The target is a MobA/VirD2-like nuclease domain-containing protein from Actinomycetes.

Target sequence: MIPNIVDGGDTAGLMRYLVGPGGAGEHEDPHLVAGDGVLLDFFPDRFELNVDVATQIASMLDRYMNVMRVHPTGRIRNFSAKTGKTEVIGRGRNHVWHCTLCLSPTESFLEDETWQLIATDFMDEMGFTEASGKAPCRWVAVRHGASKNGGDHIHIAANIVRGDGTKWSPWRDQVIAHRVCNSLEHKYGLEVLESREGAPVRGRR

Starting minibinder: MLSESFLLESLVNVIRKRSEEAALEALEALLARRGEDLDRIRDDDPVRAIARKAKPGLDEDDGLYLEKFFAKIRERIRRR

Nothing here has been made or tested in a lab: the structures and binding effects are all predictions.

## Positions 19 and 22

How would S19Y and A22L change the binder's engagement with the target? They are predicted to weaken it sharply. In the starting binder, loop residue S19 hydrogen bonds to the target's D41, and A22 in helix 2 rests against the target's F42. The variant has no reliable bound pose, perhaps because one or both larger side chains lack room.

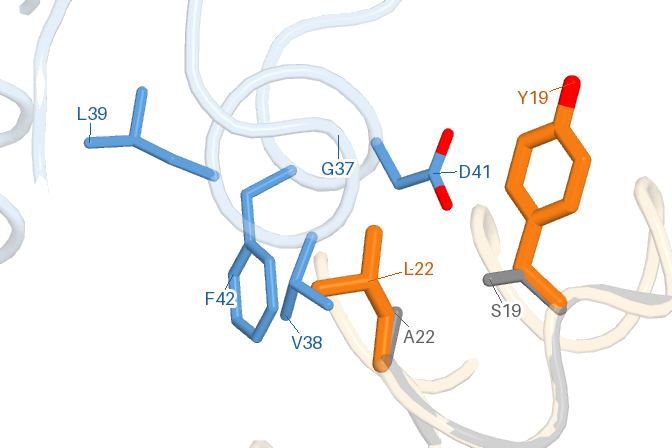
S19Y and A22L overlaid on the earlier pose near target G37, V38, D41 and F42, with old side chains gray, new ones orange and target residues blue. Each close-up shows one of several predicted models, with close polar atoms joined by dashes; the text counts only contacts that most of the models share.

## Positions 19 and 54

Does the S19N and A54G variant hold onto the target as well as before? Yes, and even better in the model, so it becomes the running best. N19 keeps the hydrogen bond to target D41 and now also packs against it. The binder's N-terminus gains contacts with target D52 and V53, though binder L2 and F6 lose others. Position 54, in helix 3, has no lasting target contact either way. The longer amide is a plausible contributor, but neither swap is tried alone.

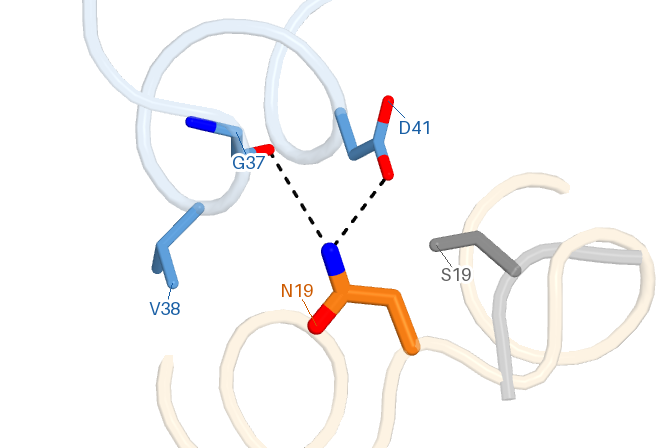
S19N beside target G37, V38 and D41.

## Position 10

True or false: the S10V variant binds less tightly than the running best. False; it is predicted to bind more tightly, and the swap stays. In helix 1, S10 hydrogen bonds to the backbone of target F42, whereas V10 packs against that residue. A small hydrophobic side chain seems to suit this aromatic neighbor better than a hydroxyl does.

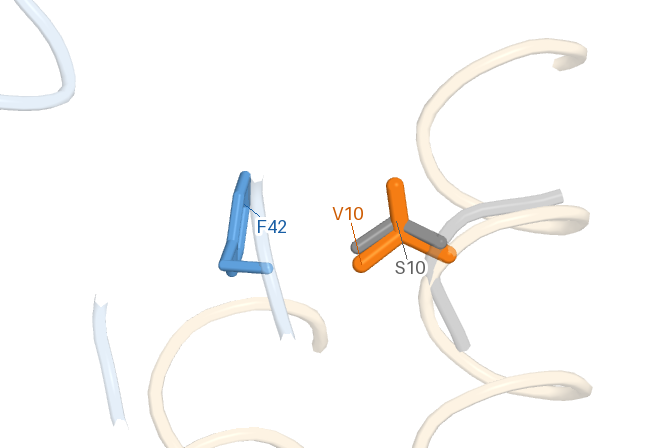
S10V next to target F42.

## Position 6

What would F6M do to engagement? It greatly weakens predicted binding. The binder's F6, in helix 1, nestles against target F43 and F47, while M6 makes no lasting contact. Methionine is hydrophobic too, but a flexible chain is probably a poor substitute for a flat ring among aromatics.

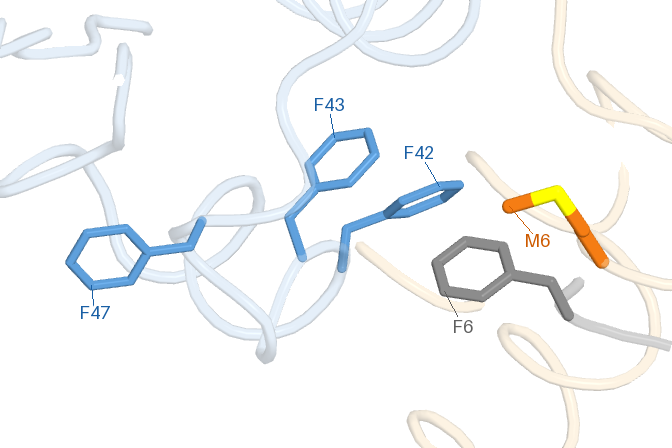
F6M near target F42, F43 and F47.

## Positions 2 and 21

With L2Q and E21D, does the binder hold on as well as before? No, the model has it holding far less well, with no trustworthy pose. L2, in the N-terminal loop, lies against target F43, D52, V53 and Q56. E21, in helix 2, touches target V38, hydrogen bonds to Y64 and forms a salt bridge with R138. Glutamine makes a hydrophobic contact polar and aspartate shortens an acid's reach; either could be responsible.

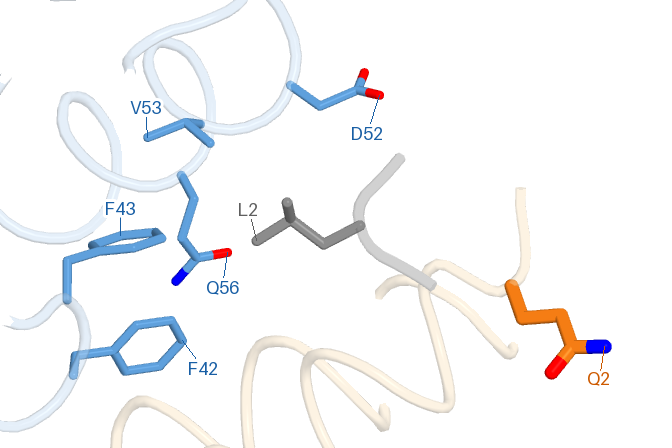
L2Q overlaid on the earlier pose among target F42, F43, D52, V53 and Q56.

## Positions 1 and 29

True or false: the M1S and A29Q variant binds less tightly than the running best. True, according to the prediction. The binder's first residue keeps its backbone hydrogen bond to target D52, and Q29 in helix 2 packs against target Q56, which alanine only grazes. Binder E25 loses its packing against target R138, but the contacts offer no clear explanation.

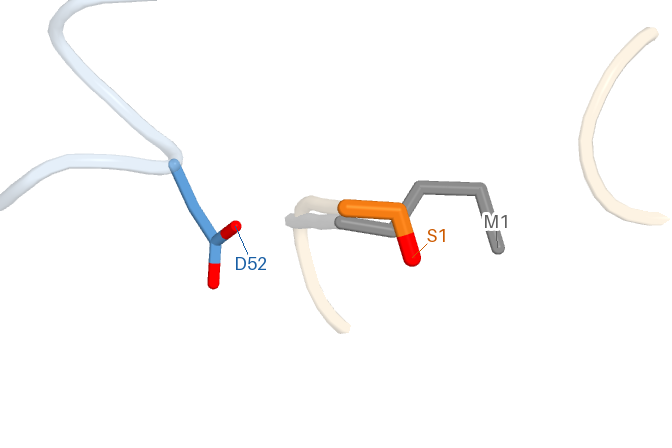
M1S beside target D52.

## Positions 7 and 22

How would L7I and A22F affect engagement? Computed binding weakens sharply, and no dependable pose emerges. L7 in helix 1 leans on target F42, and A22 just brushes target V38, D41 and F42. A ring at 22 may overfill that space, although isoleucine's different branching could also upset the fit.

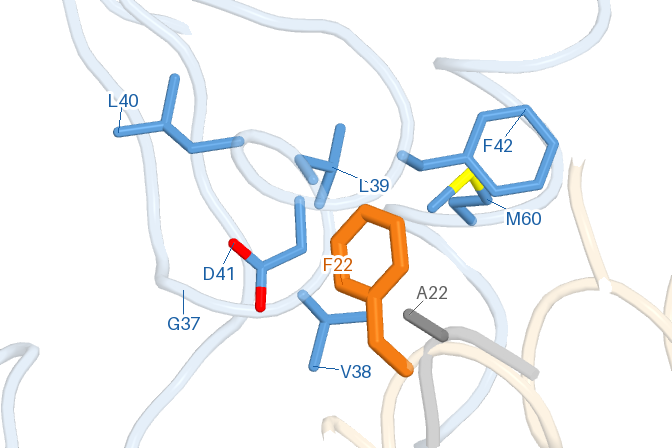
A22F overlaid on the earlier pose near target V38, D41, F42 and M60.

## Positions 17 and 19

Does the K17R and N19D variant keep its grip? No, its predicted hold is much weaker, and its placement is uncertain. In the running best, K17 of helix 1 forms a salt bridge with target D41, while N19 hydrogen bonds to D41 and the backbone of target G37. Aspartate removes the amide's hydrogen bond donor and would put a negative charge beside another. That is a likely problem, though arginine may share the blame.

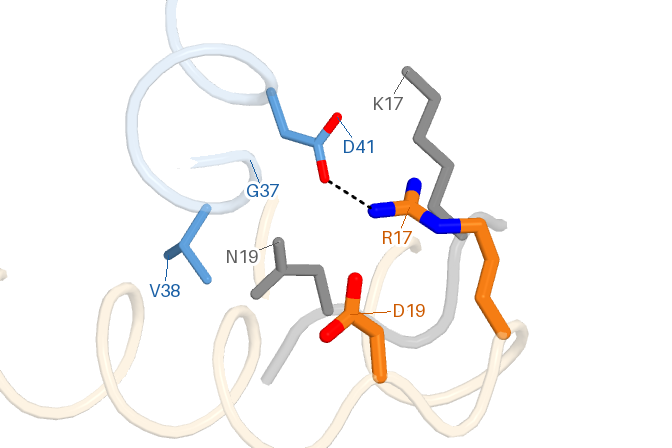
K17R and N19D near target G37, V38 and D41.

## Position 6 again

True or false: the F6A variant binds less tightly than the running best. True, it is predicted to bind less tightly. Alanine cannot reach target F43 and F47, and binder L2 and L7 lose their contacts with target F43 and F42, respectively. The ring may help seat its neighbors. The contacts don't explain why alanine costs less than methionine.

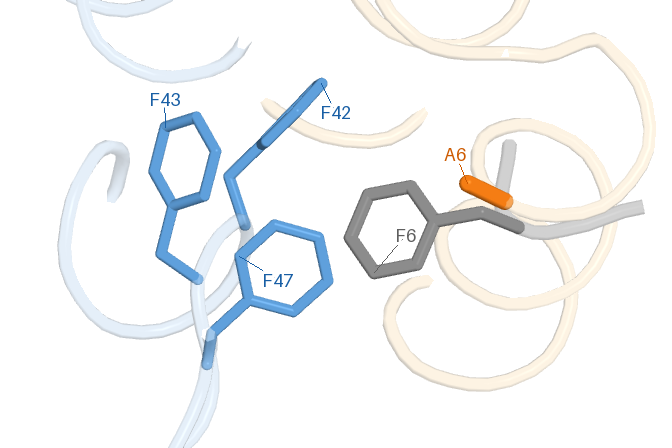
F6A near target F42, F43 and F47.

## Positions 17 and 26

How would K17H and A26L change engagement? They are expected to weaken it greatly, leaving no credible pose. Histidine is shorter than lysine and mostly neutral, so the salt bridge to target D41 is probably lost. A26 in helix 2 only skims target F42, and leucine may crowd it.

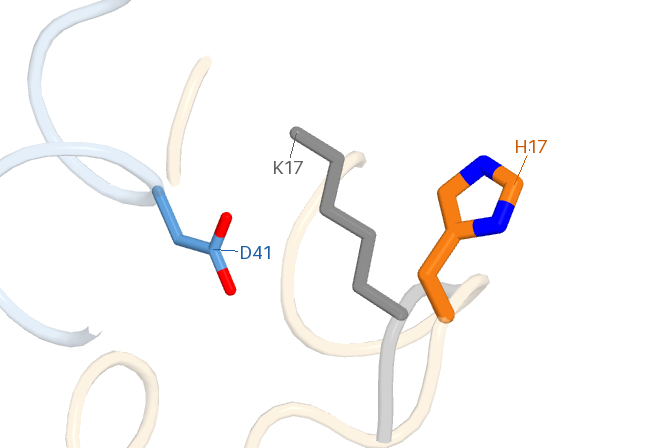
K17H overlaid on the earlier pose beside target D41.

## Positions 21 and 26

Does the E21K and A26L variant hold on as well as the running best? No, it is predicted to hold far less well, without a convincing pose. Lysine would turn E21's attraction to target R138 into repulsion. Leucine may again be too bulky beside target F42, but the two effects can't be separated.

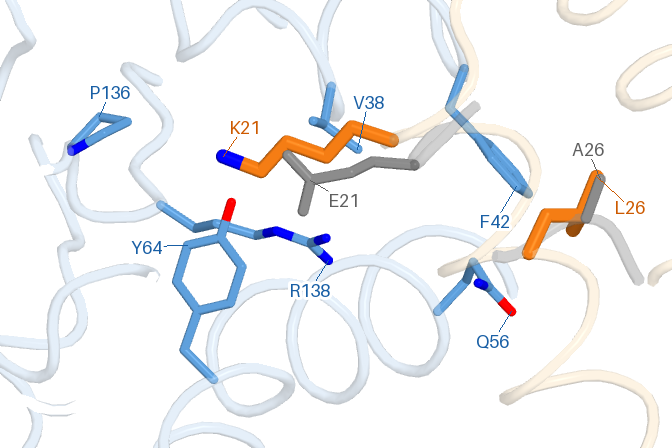
E21K and A26L overlaid on the earlier pose near target V38, F42, Y64 and R138.

## Positions 22 and 25

True or false: the A22K and E25N variant binds less tightly than the running best. True, and by a wide predicted margin, with no reliable pose. E25 in helix 2 lies across target F42 and M60 and forms salt bridges with target R63 and R138. Asparagine has neither its length nor its charge, and lysine brings bulk and charge to the seemingly tight space at 22.

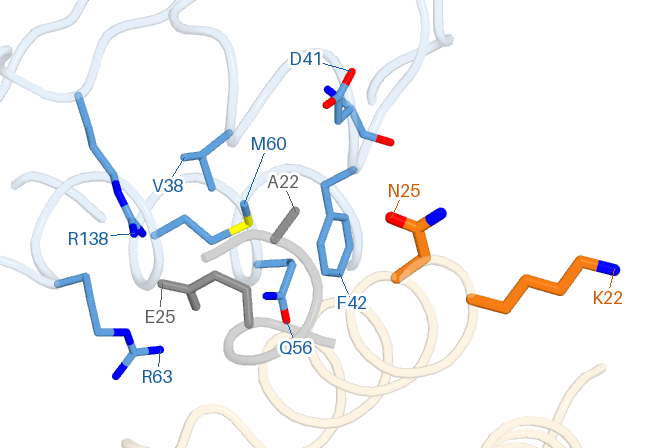
A22K and E25N overlaid on the earlier pose near target D41, F42, M60, R63 and R138.

## Position 25

How would E25M change engagement? It leaves predicted binding about the same, and the running best keeps its glutamate. M25 gives up both salt bridges but still packs against target F42, M60 and R63, while contacts shift around binder L2 and F6. A long side chain covering this surface may matter as much as charge.

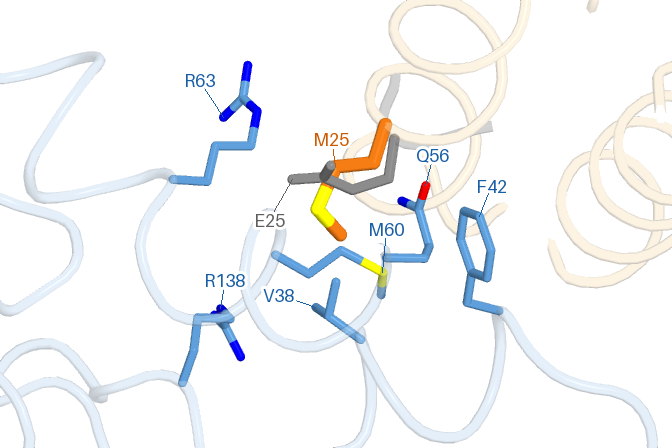
E25M among target F42, M60, R63 and R138.

## A further look at position 6

Does the F6W variant hold on as well as before? No, the model has it holding less well. W6 touches target F42, F43 and P44 but misses F47. Binder L2 also loses target F43, and binder N19 loses its hydrogen bond to target G37. The larger ring seems to sit differently, suggesting that shape matters along with aromatic character.

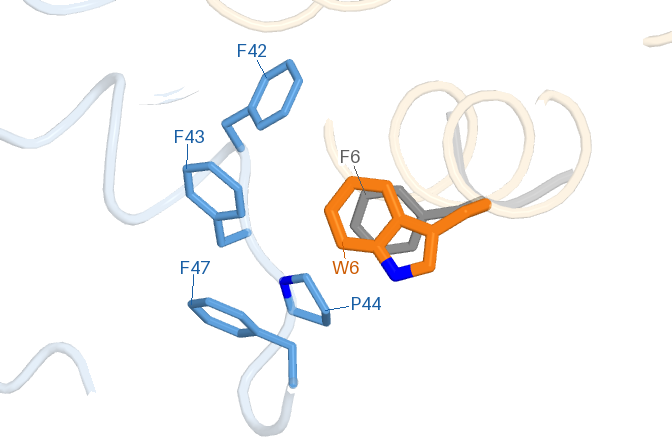
F6W among target F42, F43, P44 and F47.

## Positions 10 and 17

True or false: the V10N and K17R variant binds less tightly than the running best. True, its computed binding is much weaker. N10 still touches target F42, but with a polar amide. R17 stays against target D41 while its salt bridge moves to target D45. Binder L2 and L7 lose aromatic contacts too, so either swap may be unsettling helix 1.

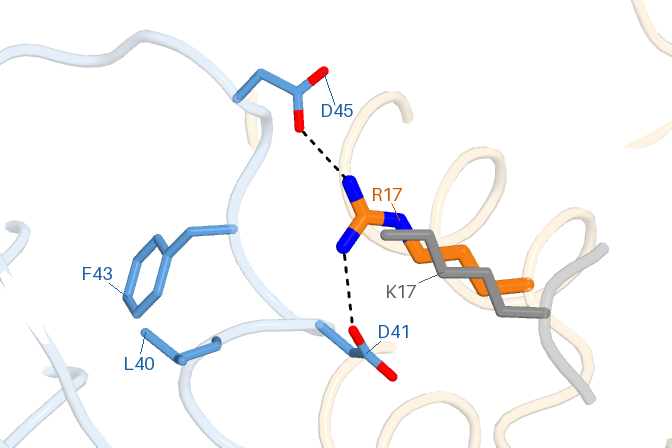
K17R near target D41 and D45.

## Positions 36 and 59

How would E36I and D59S change engagement? They are predicted to strengthen it, and the variant becomes the running best. Both positions lie in binder loops, with no lasting target contact before or after, so contacts don't explain the gain. Removing two negative charges might affect the binder's fold or its long-range electrostatics.

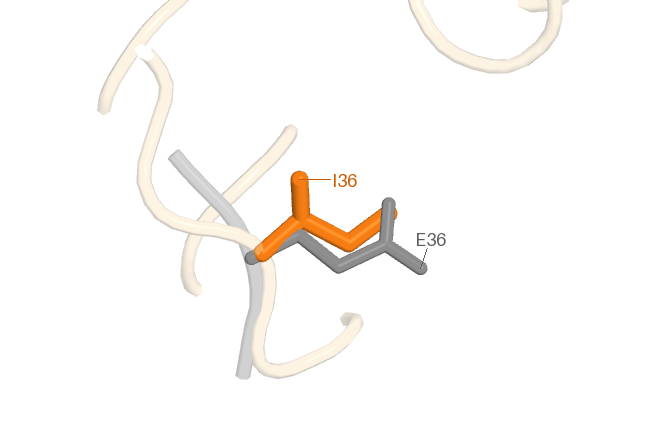
E36I on the binder, with no target residue close enough to draw.

## What the target wants

The best design carries S10V, S19N, E36I, A54G and D59S. Its modelled interface is confident, and it is predicted to bind far better than the start.

Final minibinder: MLSESFLLEVLVNVIRKRNEEAALEALEALLARRGIDLDRIRDDDPVRAIARKGKPGLSEDDGLYLEKFFAKIRERIRRR

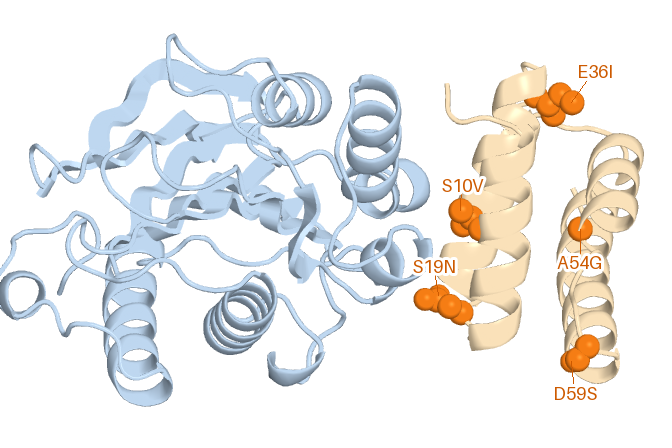
The final complex, with the target pale blue, the binder pale orange and side chains that differ from the start as orange spheres.

The predictions favor hydrophobic cover for the target's F42, F43 and F47, supplied by binder L2, F6, L7 and V10. Single swaps give the clearest evidence: phenylalanine beats methionine, alanine and tryptophan at 6, and valine beats serine at 10.

Around that patch, the favored design meets target D41 with a lysine at 17 and a neutral hydrogen bond donor at 19. Binder E21 reaches target Y64 and R138, and E28 pairs with target R63. Position 25 seems to need a long side chain, with glutamate and methionine faring about equally.

The predictions argue against enlarging binder A22 or A26, making position 2 polar, replacing K17, placing an acid at 19, and shortening E21 or reversing its charge. These cautions all come from paired swaps, so each is less certain than the lessons at 6 and 10.